Shaping a minibinder for a putative restriction endonuclease domain

How can a small helical protein hold on to a surface that mixes greasy side chains, charged groups and exposed backbone? Burying the greasy parts generally pays, but each polar group stripped of water needs a new partner. That is the problem posed by our target, a putative restriction endonuclease domain-containing protein from Gemmatimonadota.

The target sequence is: MAMAVTIPRYTVDDLERFPSDGNRYELLDGVLLVTPGPAPVHEIVVSRILARLIVAVQLPGHAYVFGHGAVTRPPGTQLEPDILAVPPRFASDATWADVTERWLAVEVYSPSSRYYDRDFKRDAYLALGVREVWLVDRREQSVEVCRAPGAGEIVRDNIRWRVPELDLVVPVNLAEIFAGVD

We start from this 67-residue binder, two helices joined by a loop: MTEREKKVKEYKEYQEEILEKNLKLTQLYQENGGDGDTEEEIELEKEIDELRKKQWKVKDEIELMEQ

Predicted structure:
């Protein structure tokens, strides 16, 4: 029972203790990730994508699409993508830890595209079983579509999301997503 | 101080430095509209990126010592 010096390892329970200070707090393998809270222009882009996905897959009953969901593997990992789409296969009393089948995670980044954790989070989503990750670049007005670790395909005109397990392709027009946001 | 204890101290120092810099970045984003494109914001993002890379490396080294 020696009192050893240990690495601080944050847990999902610790996230509830952080203040409401305008920051977003996430965990990756016990490491606390702190990012700026979203500006209105970020939320415009998120809401435009979210609405299109909800109409295409949630309203017909194919999937649930969340604007505030979590991709979690307790105790040390909880990521909170801007959008999460999942198959409708979980109980009504499920926690985020119970929602383990994940089809799509969308992250909208600032125009700098120099967010430190971008590559780690992309790879983490894929390692956690998310089938497809979209990294939305507001400066380039493009989306990197990732289905395996490492760099994905850069799309600048239309994303064609092939919904897993269904004979359904959902188009997302990037000119519409980025209209009027600089 | 053991080698492991030195590495844990290093890890903690990186974490504290990253947290301080990220809170500053949050303030700048709020002041500047969240585009992240001023010289100060870009430089701060690079600094955080380099610190995080070092922190992950030290974390891996500590975990290997524990095996």
């Amino acid at each position: 029972m020696a009192m050893a010096v240990t690495i601080p390892r944050y847990t999902v329970d610790d996230l509830e203790r952080f203040p409401s200070d305008g920051n977003r707090y996430e965990l990756l393998d016990g490491v606390l990730l702190v990012t700026p809270g979203p500006a209105p222009v970020h939320e415009i882009v998120v809401s435009r994508i979210l609405a299109r996905l909800i109409v295409a897959v949630q309203l017909p009953g194919h999937a649930y699409v969340f604007g505030h969901g979590a991709v979690t593997r307790p105790p040390g990992t909880q990521l909170e993508p801007d959008i999460l789409a999942v198959p409708p296969r979980f109980a009504s009393d499920a926690t985020w830890a119970d929602v383990t089948e994940r089809w799509l995670a969308v992250e909208v980044y600032s125009p700098s595209s120099r967010y430190y954790d971008r590559d780690f989070k992309r790879d983490a989503y894929l390692a956690l079983g998310v089938r497809e990750v979209w990294l939305v670049d507001r400066r380039e007005q493009s989306v990197e579509v990732c289905r395996a670790p490492g760099a994905g395909e850069i799309v600048r005109d239309n994303i064609r999301w092939r919904v897993p397990e269904l004979d359904l392709v959902v188009p997302v027009n990037l000119a519409e997503i980025f209209a009027g946001v600089d | 101080m053991t080698e492991r204890e030195k590495k844990v101290k290093e890890y903690k120092e990186y974490q504290e430095e990253i947290l301080e810099k990220n809170l500053k970045l949050t303030q700048l984003y709020q002041e500047n509209g969240g585009d992240g494109d001023t010289e100060e914001e870009i430089e701060l993002e690079k600094e955080i990126d380099e610190l995080r890379k070092k922190q992950w490396k030290v974390k891996d080294e500590i975990e290997l010592m524990e095996q």

All structures and changes in binding here come from computation, with nothing measured at the bench. Each mutant is built on the best design so far, which we call the template, and mutations always belong to the binder.

We begin with I62F, in the second helix, where the isoleucine rests against target I7. The mutation is predicted to be advantageous, and this mutant becomes the template. Phenylalanine touches both T6 and I7 of the target, so the likely benefit is broader coverage of that loop.

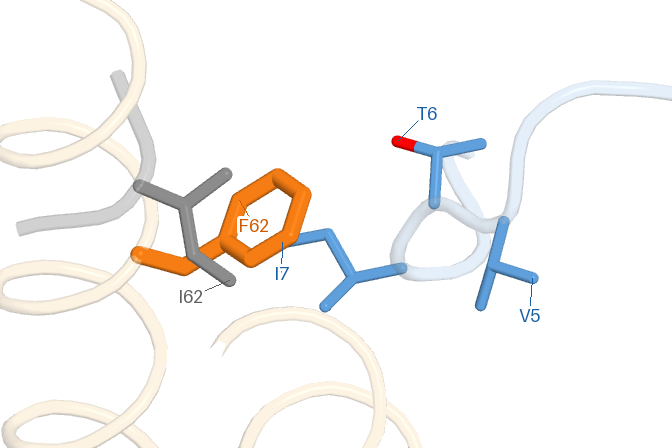
Binder mutation I62F is shown beside target V5, T6 and I7, with the old side chain gray, the new one orange and target residues blue. Here and below, any dashes link polar atoms that lie close in one sampled model; the text counts only contacts that most of the models share.

Now take K12Y, N22F and T26D, all in the first helix. The lysine touches target P8, the asparagine lies along target V34 to P36 and hydrogen-bonds to N23 and the T35 backbone, and the threonine meets target G22 and bonds to N23. Predicted affinity decreases sharply, so we keep the template. No reliable bound arrangement emerges. Disrupted hydrogen bonding is a plausible cause, but we cannot single out one mutation.

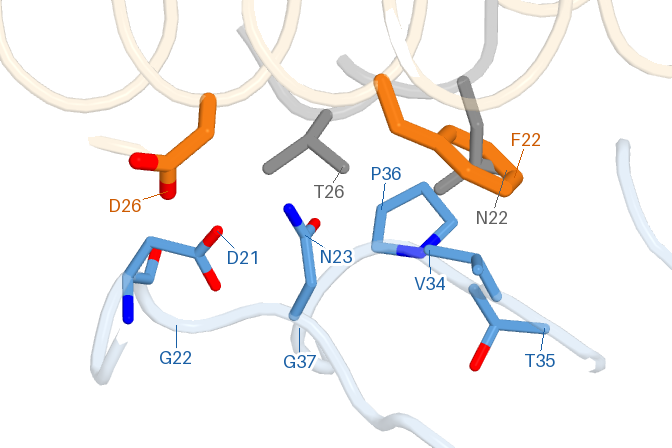
Binder mutations N22F and T26D appear with target D21 to N23 and V34 to G37.

Another mutant combines Y11F and Y29I in the first helix with G36E in the loop. Binder Y11 touches target I7 and P8, binder Y29 touches target P36 and hydrogen-bonds to S112, and the glycine grazes target P111 and R139. This is expected to be a weaker binder, and we set it aside. The phenylalanine adds target V31, the glutamate finds no steady partner, and the isoleucine keeps only P36. Losing the bonds to target S112 may be the cost.

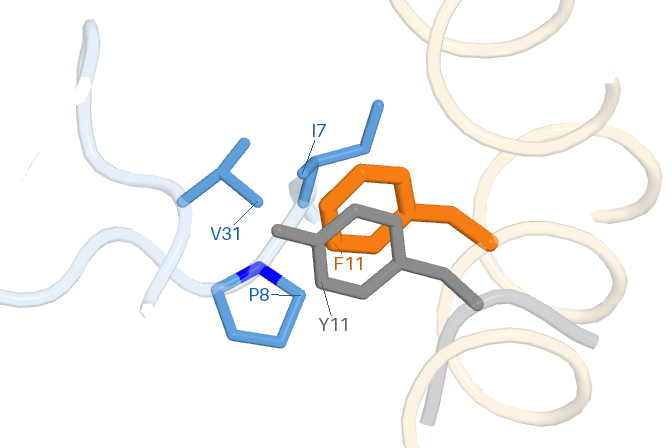
Binder mutation Y11F appears with target I7, P8 and V31.

What about Y11I with D49N? The tyrosine sits against target I7 and P8, while the aspartate, in the second helix, brushes target Y115. The pair is predicted to be very damaging and is dropped. Isoleucine reaches only I7, asparagine makes glancing contacts, and binder F62 loses target T6. Thinner packing could explain this, although the lost charge may also matter.

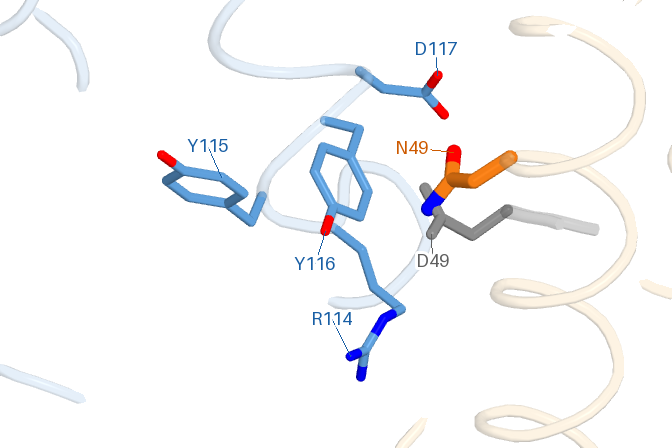
Binder mutation D49N appears with target R114 to D117.

With F62L we return to the ring that covers target T6 and I7. Predicted affinity decreases, so phenylalanine stays. Leucine touches only I7, just as the original isoleucine does, which supports the idea that the ring's extra reach is useful.

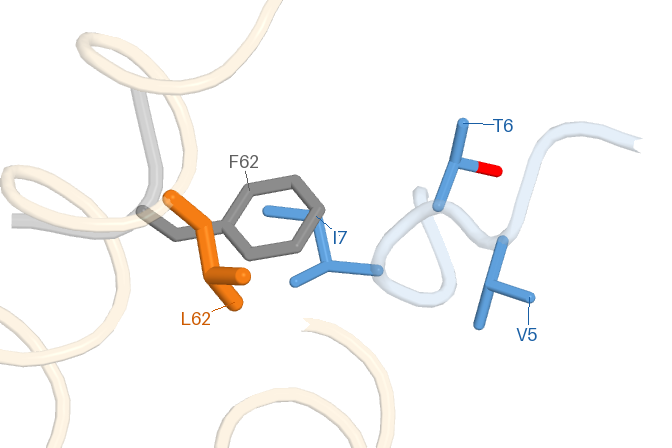
Binder mutation F62L appears with target V5, T6 and I7.

Next come Q15Y, N22L and F62M. The glutamine, in the first helix, skims target L32 and V34, the asparagine bonds to target N23 and T35, and the phenylalanine covers target T6 and I7. Together they are predicted to weaken binding greatly, and the template stands. The mutant cannot be placed on the target with confidence, so we have no new contacts to interpret.

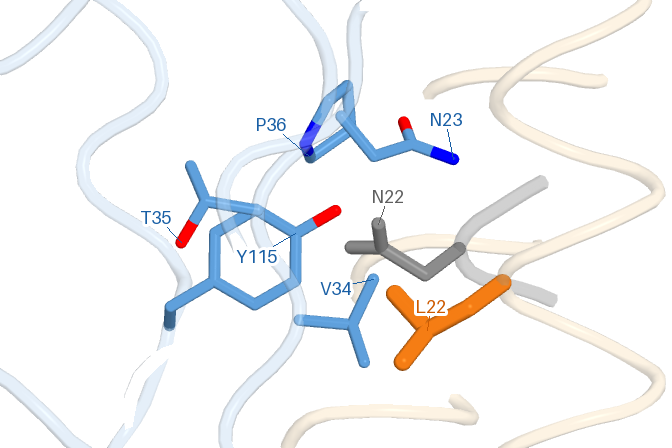
Binder mutation N22L appears with target N23, V34 to P36 and Y115.

V8L enlarges a first-helix side chain nestled against target V5, T6 and I7. The mutation is predicted to be damaging, and valine remains. Leucine trades target T6 for P8, while binder K59 loses target I7. The longer side chain probably fits this spot less well.

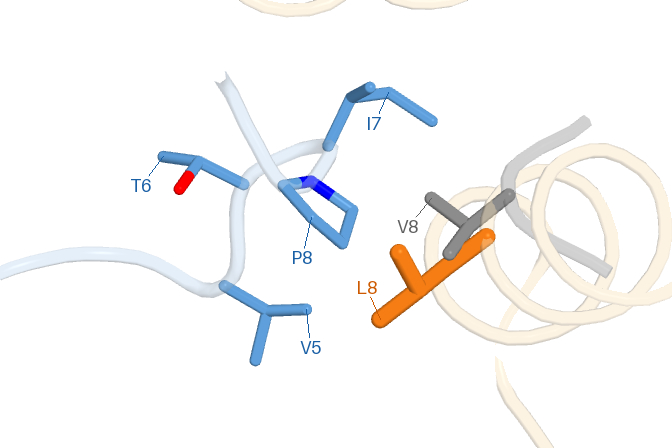
Binder mutation V8L appears with target V5 to P8.

Consider one mutation in each helix, L19I and W56M. The leucine touches target V34, and the tryptophan lies against target L28, V31 and F120. Predicted affinity increases, and both enter the template. Binder I19 keeps V34 and gains a hydrogen bond from its backbone to target N23, while methionine retains only V31. Elsewhere, binder Q15 meets target L32 and binder E45 pairs with target R114. The helices may settle better, though neither mutation can claim the credit alone.

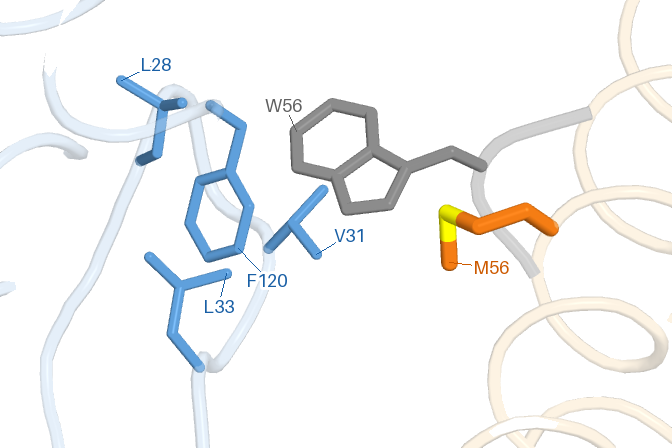
Binder mutation W56M appears with target L28, V31, L33 and F120.

E45Q neutralizes that second-helix glutamate, which touches target P111, S112 and Y115 besides pairing with R114. The change is predicted to be tolerated, with no clear gain, so the template stays. Glutamine only brushes S112 and Y115, suggesting that this salt bridge contributes little overall.

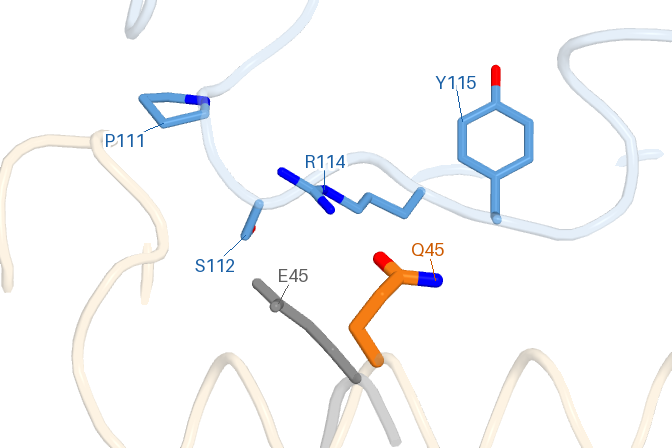
Binder mutation E45Q appears with target P111, S112, R114 and Y115.

Now we pair Q15G with D49N, where the glutamine leans on target L32 and the aspartate on target Y115. This mutant is expected to be a much weaker binder and is discarded. Glycine makes no lasting contact, and asparagine only grazes target Y115 and Y116. Glycine may destabilize the helix, but D49N has now featured in two large predicted losses, so either could be responsible.

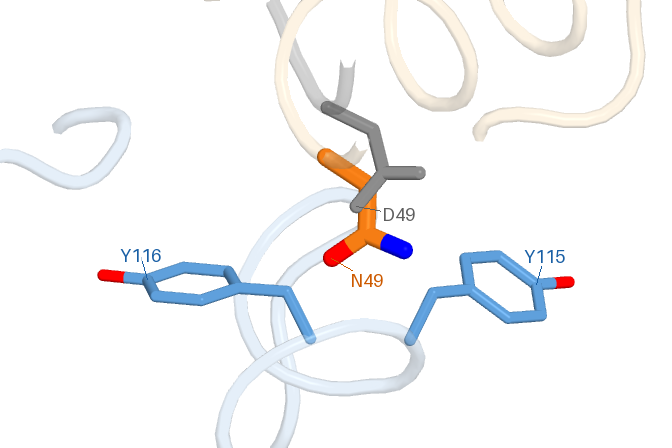
Binder mutation D49N appears with target Y115 and Y116.

L23A and I42V shorten a side chain in each helix. The leucine touches target D21 and N23, while the isoleucine scarcely reaches target R114. Predicted affinity is essentially unchanged, and we retain the template. Valine has no steady partner, but alanine preserves the D21 contact and a hydrogen bond from its own backbone to N23, so leucine's bulk seems dispensable.

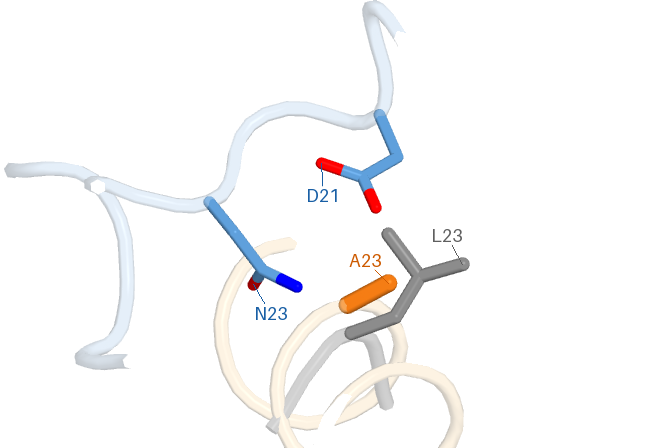
Binder mutation L23A appears with target D21 and N23.

We turn to G36F with R52I. The loop glycine skims target P111 and R114, while the second-helix arginine hydrogen-bonds to target Y116 and the V34 backbone. The pair is predicted to strengthen binding and is carried forward. The binder shifts, setting the phenylalanine against target V41 and V181 and the isoleucine against target Y115 and Y116. Binder D37 also gains salt bridges to target R138 and R139, as binder D35 loses its own. These gains together apparently outweigh the lost bonds.

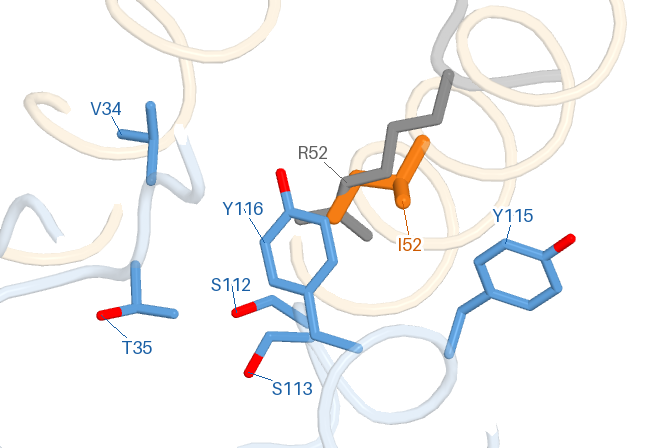
Binder mutation R52I appears with target V34, T35, S112, S113, Y115 and Y116.

Back in the first helix, we have K12I, N22S and L23A. The lysine touches target P8, the asparagine target V34 to P36, and the leucine target D21 and N23. This is expected to be a stronger binder, and it becomes the template. Isoleucine keeps P8, while serine and the alanine backbone both hydrogen-bond to N23. Binder Q15, I18 and I19 gain contacts with target Y10, V34 and Y25, respectively. Smaller side chains may let the helix sit closer, but the three effects cannot be separated.

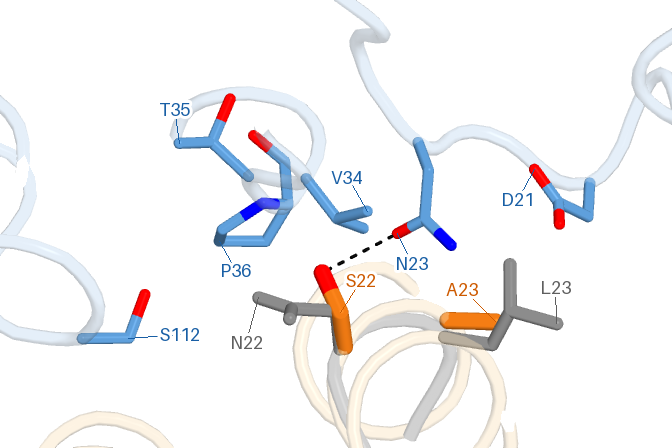
Binder mutations N22S and L23A appear with target D21, N23, V34 to P36 and S112.

E45L and K59Q remove two charges from the second helix. The glutamate now touches target P111 and S112 and pairs with R139; the lysine lies across target I7 and V31, near the similarly charged R9. Predicted affinity decreases steeply, and neither is kept. Leucine meets target S112 and Y115 but cannot form the salt bridge, while glutamine leaves V31 and bonds to target D29. The binder shifts and loses several first-helix contacts, a possible cause. The tolerance of E45Q, seen on an earlier template, need not apply here.

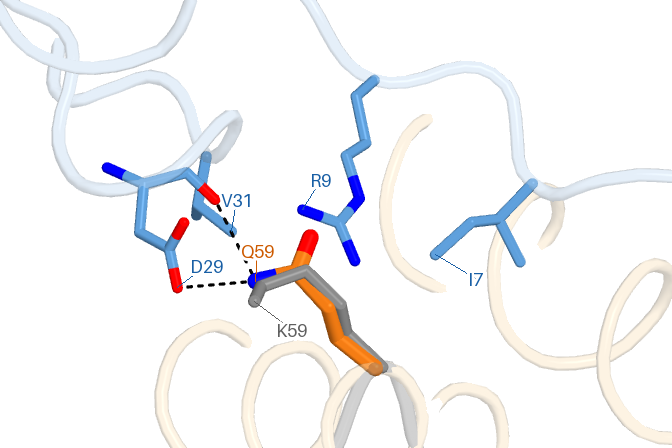
Binder mutation K59Q appears with target I7, R9, D29 and V31, with the old binder laid onto the new pose.

L25H replaces a first-helix leucine that rests on target P36. It is predicted to weaken binding, so leucine stays. Histidine still touches the proline, but binder Y29 loses that contact and binder S22 loses its bond to target N23. A more polar ring seems to unsettle its neighbors.

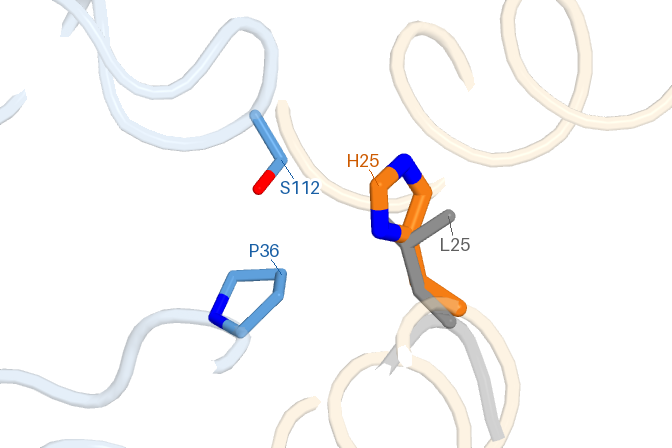
Binder mutation L25H appears with target P36 and S112.

The best design overall therefore carries K12I, L19I, N22S, L23A, G36F, R52I, W56M and I62F. It is expected to be a much stronger binder than the starting design, and its interface is modelled with confidence.

Its sequence is: MTEREKKVKEYIEYQEEIIEKSAKLTQLYQENGGDFDTEEEIELEKEIDELIKKQMKVKDEFELMEQ

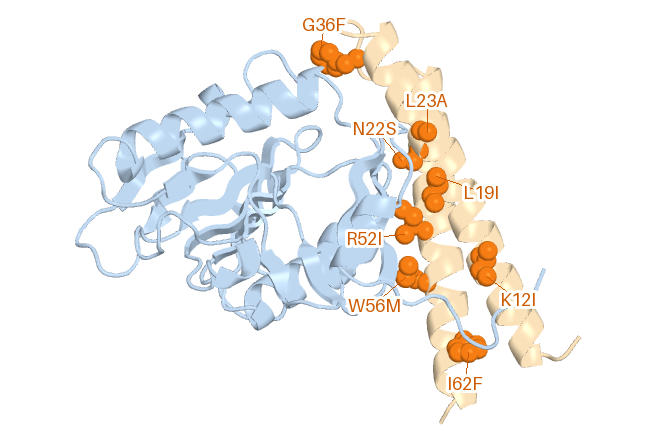
The whole final complex shows the target in pale blue and the binder in pale orange, with side chains that differ from the start as orange spheres.

So what does this target want? Along its T6 to P8 stretch, the predictions favor an aromatic ring at binder position 62 and a compact valine at 8, alongside tyrosine at 11. Around target N23, V34 and P36, they favor aliphatic side chains at binder positions 19 and 25 and a small hydrogen-bonding residue at 22, with alanine sufficient at 23 and tyrosine retained at 29. They also favor hydrophobic binder residues at 36, 52 and 56, facing target V41, Y116 and V31, respectively, and acidic ones at 37 and 45 near target R138 and R139.

Single mutations argue against leucine at binder positions 8 and 62 and histidine at 25. Most other preferences rest on combined mutations and are less certain, but the predictions favor avoiding bulky hydrophobic residues at 22, glycine at 15, asparagine at 49, and the joint removal of the charges at 45 and 59.